Side-chain substitutions in a minibinder against a molybdopterin synthase sulfur carrier subunit

A binder at this site must cover nonpolar side chains on exposed strands while accommodating nearby charges and the backbone of a glycine-ended tail. The target is the molybdopterin synthase sulfur carrier subunit from Actinomycetes, and the binder is a helical protein of 94 residues. All structures and binding outcomes here are predictions, with no experimental data behind them.

Target sequence: MSDAPAEPAGMQVTVRYFAAACAAAGAESETVVVPAGTTVAGLVDRLAVRGTRLATVLSRCSYLRGGIAVRDGATALRPGDTVDVLPPFAGG

Starting binder: PSEEEEMEEFFREALEAYRELKKAKEEGDEDAINEAFFDLIVVFLRVLRRFGAKALIELMEKVMENGVPASVFEALGSQFGDLISRYAEEDAAQ

Structure prediction before any mutation:
């Protein structure tokens, strides 16, 4: 059988950082491969491992998945999802 | 429902999100303040995706005429502008 399963165990998602989150991440966006079944909270945890500054900012952010508010971090990601990272908004 | 009726419903949703912002500010609840701002953005994104950027601008003008201070939009302007531009490109590509 020449077609042995060599597929990655994960799925590809795009993370987009805005404002202070962009400064903390050092990038406007990135593509991340995560295991199937990874939630938004799980993705955030994986991003936070990269450094203390980013971890601190992410702990205060709001998230959109495909333009839809993430109210529960246990929301599952799907292949090809885009997650927007929005730091706390300045008040009036 | 007609498009005008849908826009009226989005207008009411935006005003309700602003009322929650006011309540959160009166209570001094920083987490609730941030949540109310986020709720307002979500309404705006729904209008953008449903009816496009021109309709969103009209909605924002209408809510300001009805008591939402410009400072709400100024606080969101730079980071929200980038978000709006990104979603407008996605809608045009569909």
């Amino acid at each position: 059988m020449s077609d042995a399963p060599a597929e990655p165990a994960g799925m590809q998602v795009t993370v987009r950082y805005f404002a202070a989150a962009c400064a903390a991440a050092g990038a406007e966006s990135e593509t991340v491969v995560v295991p199937a079944g990874t939630t938004v909270a799980g993705l955030v945890d994986r991003l936070a491992v990269r450094g203390t500054r980013l971890a601190t900012v992410l702990s205060r952010c709001s998230y959109l998945r495909g333009g839809i508010a993430v109210r529960d971090g246990a929301t599952a990601l799907r292949p090809g999802d885009t997650v927007d990272v929005l730091p706390p908004f300045a008040g009036g | 429902p007609s498009e005008e009726e849908e826009m009226e419903e989005f207008f009411r949703e935006a005003l309700e999100a602003y009322r929650e912002l006011k309540k959160a500010k009166e209570e001094g609840d920083e987490d609730a303040i941030n949540e109310a701002f986020f709720d307002l953005i979500v309404v705006f994104l729904r209008v953008l995706r449903r009816f496009g950027a021109k309709a969103l601008i009209e909605l924002m003008e209408k809510v300001m005429e009805n008591g939402v201070p410009a400072s709400v939009f100024e606080a969101l302007g730079s980071q929200f502008g980038d978000l709006i531009s990104r979603y407008a490109e996605e809608d045009a590509a569909q």

The first variant is N34M+A75I. Binder Asn34 rests against target Pro88 and hydrogen-bonds to the backbone of target Phe89, while binder Ala75 makes no steady contact. Bearing these substitutions, the binder is predicted to bind far less strongly than the start. No reliable bound arrangement emerges, so contacts cannot explain the loss.

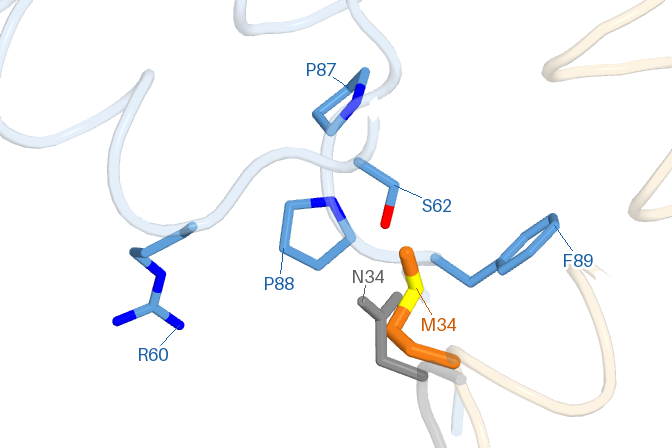
N34M is shown with target Pro88 and Phe89, with the old side chain gray, the new one orange and target residues blue. The close-ups each come from a single predicted structure, whose polar contacts are dashed; the description keeps to bonds found in a majority of the models.

D82E lengthens an acidic side chain in binder helix 5 that only grazes target Phe18. The variant shows improved predicted binding and becomes the running best. Glu82 lies against Phe18, probably because the extra methylene provides reach. Elsewhere, binder Gln79 gains a hydrogen bond to the target Pro88 backbone, and binder Ala75 replaces Ile41 and Leu76 against target Phe89.

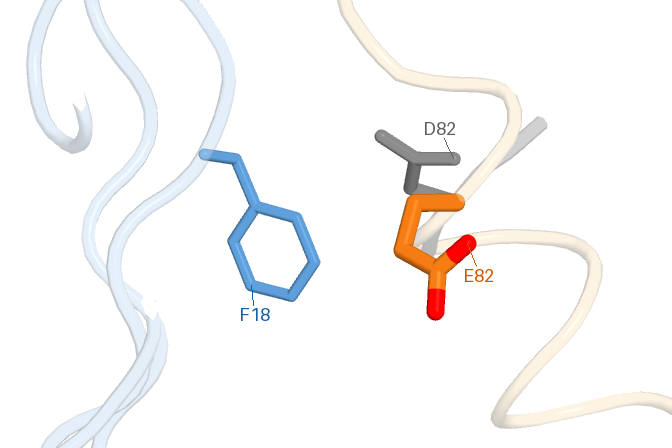
D82E is shown with target Phe18.

V47F enlarges a residue in binder helix 2 that has no steady target contact. This variant is predicted to bind about as tightly as the running best and is not kept. The ring also finds no partner on the target, which may explain the indifference.

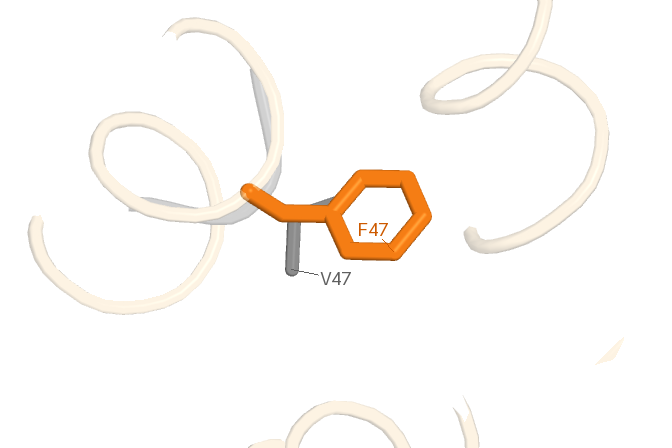
V47F is shown with no target residue close enough to draw.

D39E extends the binder carboxylate that pairs with target Arg71. In the model, the variant looks neither better nor worse than the running best, and Asp39 stays. The salt bridge survives, suggesting that either length serves, although binder Phe38 loses contact with that arginine.

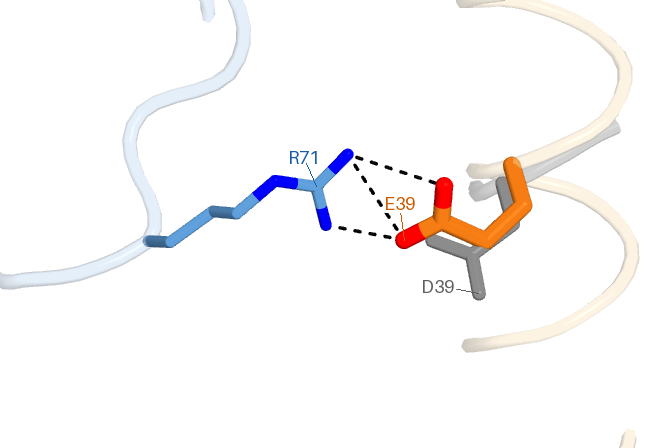
D39E is shown with target Arg71.

N34Q+L76M+G81F changes binder Asn34, which meets target Pro88 and the Phe89 backbone, and two residues without steady contacts. Here the combination raises predicted binding and is carried forward. Gln34 keeps the backbone hydrogen bond and adds packing against Phe89, which Met76 just brushes; Phe81 has no steady contact. Binder Ile41 and Leu45 now meet target Phe89 and Gly67, respectively, while binder Ala75 leaves Phe89 and Gln79 shifts its hydrogen bonding to the target Pro87 backbone. The longer amide may help, but no substitution is isolated.

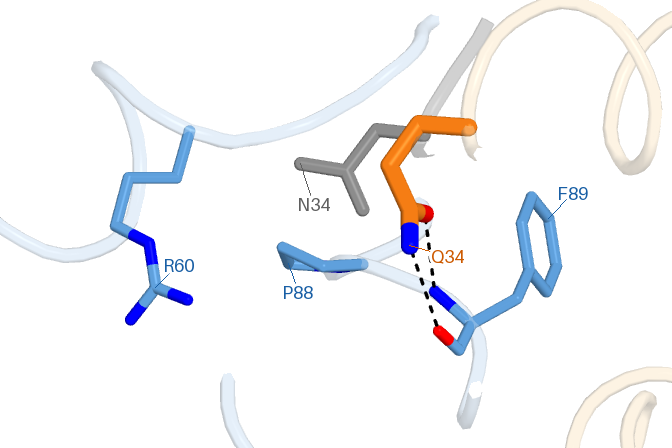
N34Q is shown with target Arg60, Pro88 and Phe89.

F37Y+R86V alters binder Phe37, which lies against target Phe89 and Gly91, and binder Arg86, which touches target Phe18 and pairs with target Glu28. Modelled engagement of the target intensifies, and both substitutions are kept. Tyr37 retains the Phe89 contact, and Val86 meets Phe18. The lost salt bridge therefore seems dispensable, though these contacts do not explain the gain.

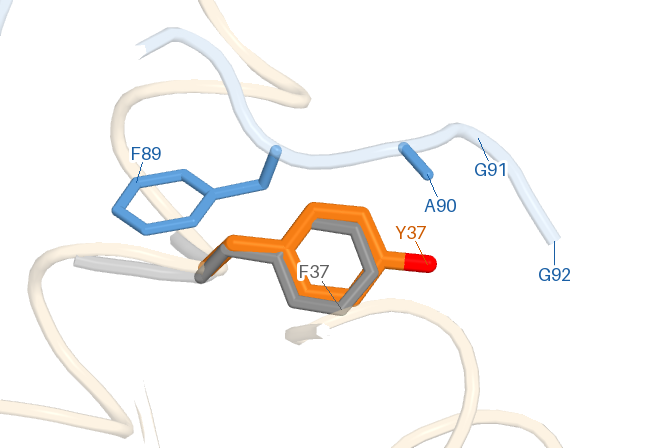
F37Y is shown with target Phe89 through Gly92.

S78F+E82P replaces binder Ser78, which skims target Ala19, and binder Glu82, which now touches target Phe18 and hydrogen-bonds to the Ala19 backbone. With this pair, the binder is expected to bind less strongly, and neither is kept. Phe78 contacts Ala19 and Pro82 contacts Phe18, but the hydrogen bond disappears. That loss, or proline straining the helix, could outweigh the added packing.

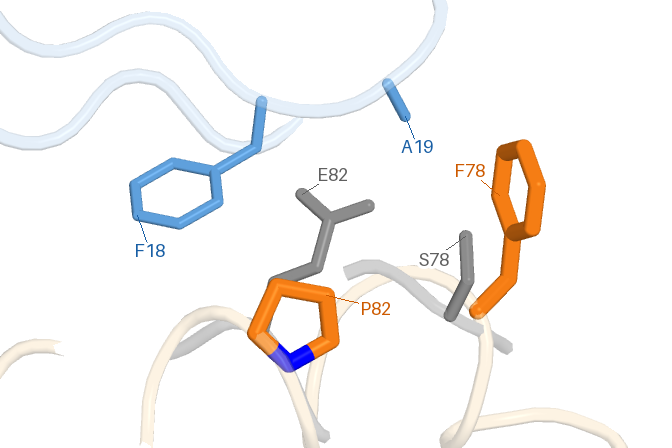
S78F and E82P are shown with target Phe18 and Ala19.

Y37L+Q79L+Y87Q spans the interface. Binder Tyr37 and Gln79 both touch target Phe89, and Gln79 bonds to the target Pro87 backbone. Binder Tyr87 hydrogen-bonds to target Arg16, Asp84 and the Gly67 backbone. The variant shows greatly reduced predicted binding and is dropped. Both leucines keep nonpolar contacts, but Leu79 cannot form the side-chain hydrogen bond, Gln87 has no steady contact, and binder Arg49 releases target Gly66. The combined loss of polar contacts is a plausible cause.

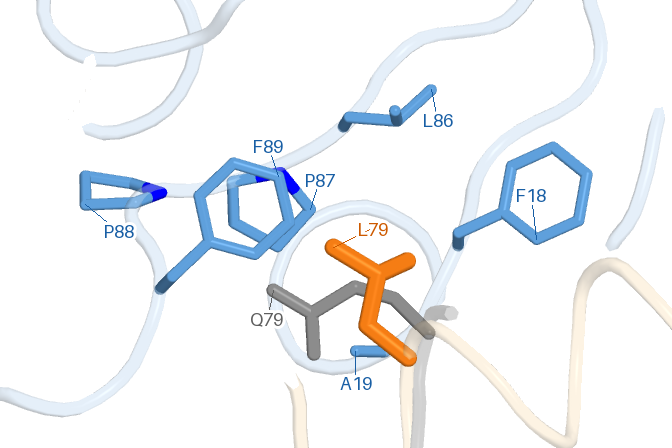
Q79L is shown with target Phe18, Leu86, Pro87 and Phe89.

Y37Q+E82A removes the binder ring beside target Phe89 and the carboxylate bonded to target Ala19. This variant is computed to bind less tightly than the running best and is set aside. Gln37 and Ala82 still touch target Phe89 and Phe18, respectively, but the Ala19 bond is gone, and binder Gln34 turns from Phe89 toward target Arg60 and Ser62. Either disruption may contribute.

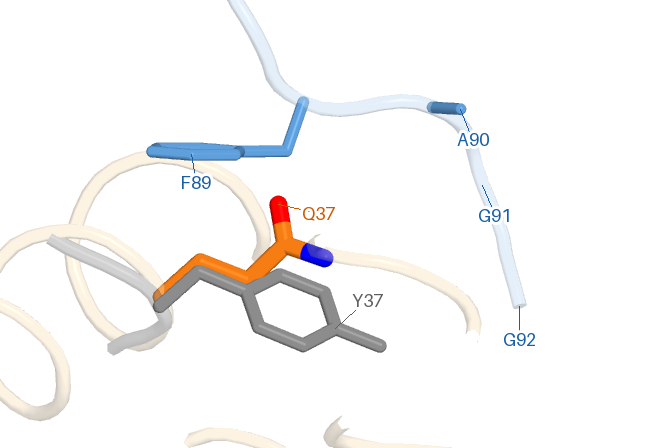
Y37Q is shown with target Phe89 through Gly92.

V42E+L45Q+A75L changes binder Val42 and Leu45, which cover target Ala69 and Gly67, and binder Ala75, which shares a backbone hydrogen bond with target Ala90. In the prediction, it looks like a much worse binder than the running best and is discarded. The binder cannot be placed reliably, so the cost of putting polar groups into nonpolar contacts remains a conjecture.

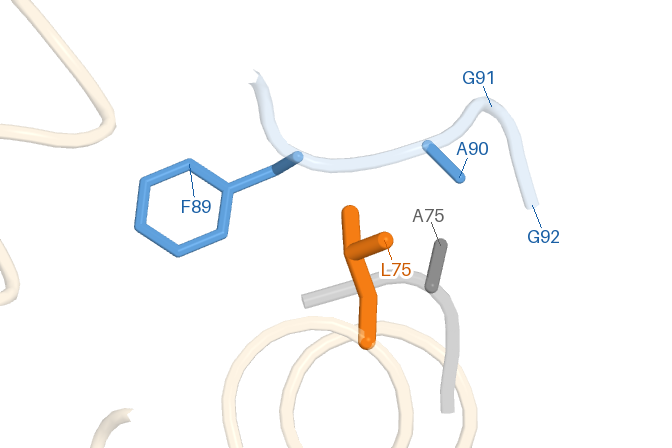
A75L is shown with target Phe89 through Gly92.

Y37R+Q79I+V86I replaces binder residues that meet target Phe89, Pro87 and Phe18, respectively. Here the combination sharply lowers predicted binding and is not kept. Arg37 bonds to the Phe89 backbone and both isoleucines broaden their packing, yet the hydrogen bonds from binder position 79 to target Pro87 and from binder Glu82 to target Ala19 vanish. Extra nonpolar contact apparently does not compensate.

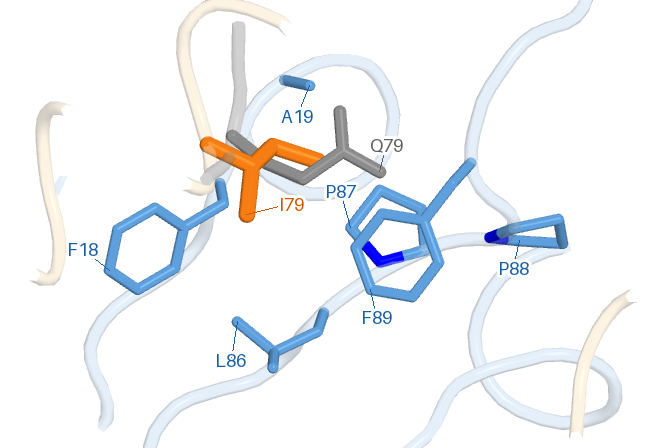
Q79I is shown with target Phe18, Ala19, Pro87 and Phe89.

L45Q alone puts an amide where binder Leu45 rests on target Gly67. Predicted engagement wanes markedly, so leucine stays. Gln45 gains a hydrogen bond to the Gly67 backbone, as binder Lys25 does to target Gly92, but binder Tyr87 loses its bond to target Arg16. The new bonds may not repay the cost of stripping water from the amide and disturbing the tyrosine.

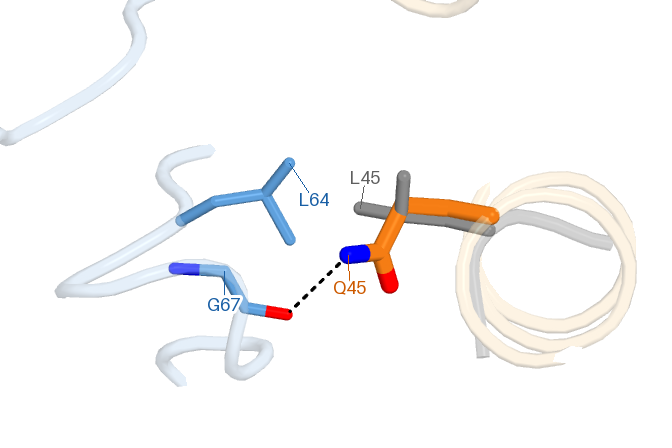
L45Q is shown with target Leu64 and Gly67.

I41L moves the branch point of a binder side chain that touches target Phe89. Bearing this substitution, the binder is predicted to bind more strongly and becomes the running best. Leu41 reaches target Leu86 as well as Phe89, suggesting a closer fit at the same size. Binder Lys25 also gains packing and a hydrogen bond at target Gly92.

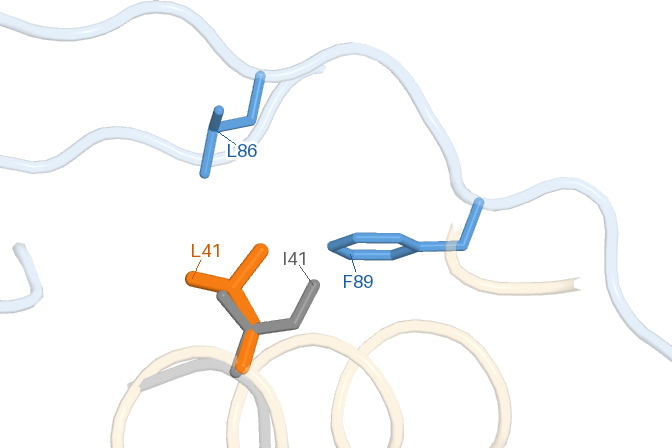
I41L is shown with target Leu86 and Phe89.

A75N adds an amide at binder Ala75, whose backbone bonds to that of target Ala90. The variant shows essentially unchanged computed binding and is not adopted. Asn75 keeps the bond, which needs no particular side chain, and its added contact with target Gly91 seems to contribute little.

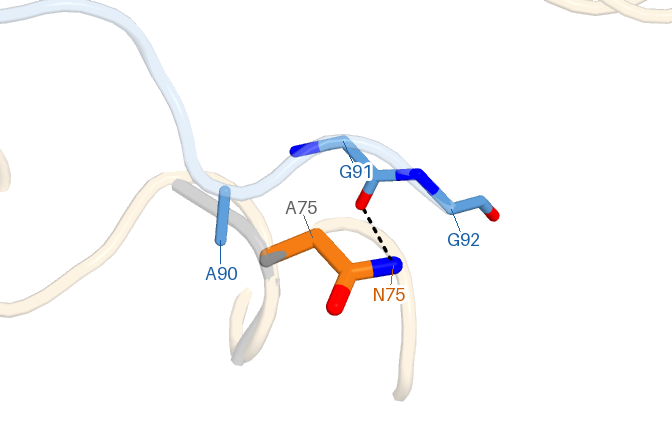
A75N is shown with target Ala90, Gly91 and Gly92.

Y87I replaces the binder phenol that hydrogen-bonds to target Arg16, Asp84 and Gly67. This variant is modelled as binding less tightly than the running best, so tyrosine stays. Ile87 has no steady contact, and binder Leu45 shifts from Gly67 to target Leu64. Like glutamine earlier, isoleucine probably cannot replace a hydroxyl held out on a rigid ring.

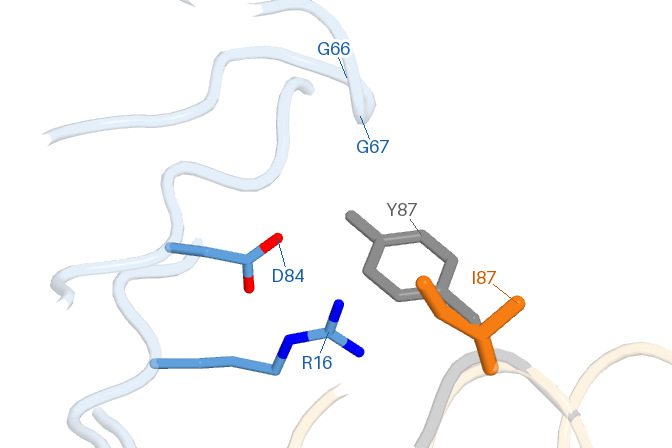
Y87I is shown with target Arg16, Gly66, Gly67 and Asp84.

A75Y+Q79L changes binder Ala75, bonded to target Ala90, and binder Gln79, now bonded to the backbone of target Pro87 and Pro88. The modelled variant looks like a worse binder than the running best and is dropped. Tyr75 leans on target Phe89 and Ala90, and Leu79 adds target Phe18, but those hydrogen bonds are lost, as is the hold of binder Lys25 on target Gly92. Packing again seems a poor exchange for bonds to the tail.

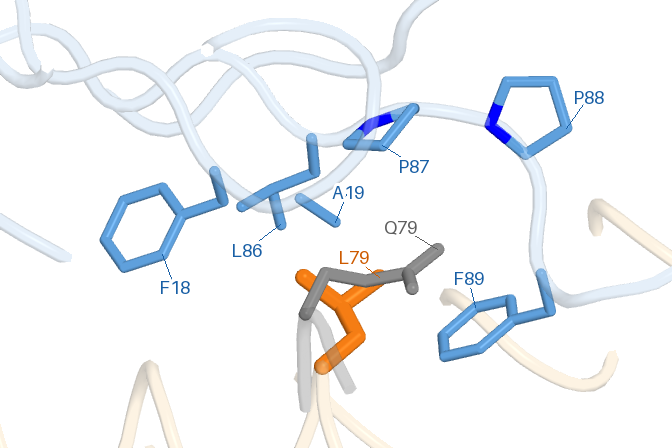
Q79L is shown with target Phe18 and Leu86 through Phe89.

Y37T+E90D shortens binder Tyr37, which now touches target Phe89 and Gly91 and bonds to the Gly92 backbone, and binder Glu90, which forms a salt bridge with target Arg16. Predicted engagement wanes, and the pair is not kept. Thr37 reaches only Phe89, and Asp90 scarcely meets Arg16. Lost reach at either position could be responsible.

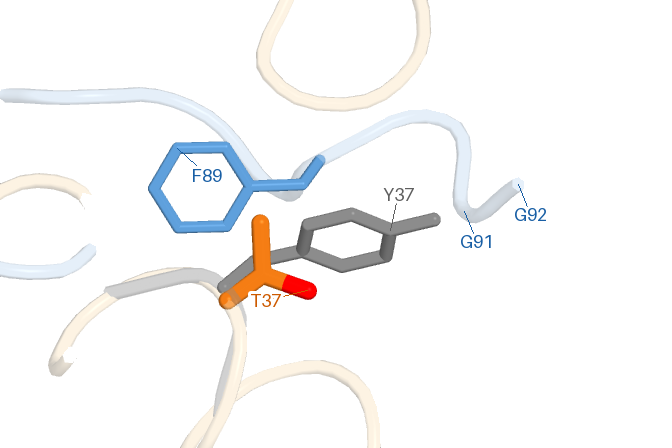
Y37T is shown with target Phe89, Gly91 and Gly92.

The overall best design carries N34Q+F37Y+I41L+L76M+G81F+D82E+R86V. It is predicted to bind far better than the start, with a confidently modelled interface.

Final binder: PSEEEEMEEFFREALEAYRELKKAKEEGDEDAIQEAYFDLLVVFLRVLRRFGAKALIELMEKVMENGVPASVFEAMGSQFFELISVYAEEDAAQ

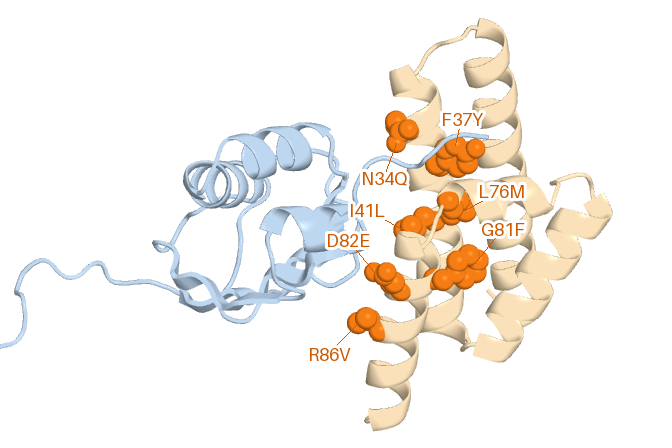
The final complex is shown with the target pale blue, the binder pale orange and side chains that differ from the start as orange spheres.

The predictions favor a binder that combines nonpolar cover with hydrogen bonds to the target backbone. In binder helix 2, aromatic Phe38 covers target Leu64 and Leu86, Leu41 spans target Leu86 and Phe89, and aliphatic Val42 and Leu45 rest on target Ala69 and Gly67. The amides of binder Gln34 and Gln79 and the phenol of Tyr37 hold the target's tail. In binder helix 5, Glu82, Leu83 and Val86 surround target Phe18, with glutamate preferred to aspartate, while Tyr87 links target Arg16, Asp84 and Gly67. Acids at binder positions 39 and 90 pair with target Arg71 and Arg16, and either length serves at 39.

Single substitutions argue against glutamine at binder position 45 and isoleucine at 87. Less certainly, because the changes come in combinations, the predictions disfavor aliphatic residues at 79, nonaromatic residues at 37, bulky hydrophobic residues at 75, loss of the carboxylate at 82 and a shorter acid at 90.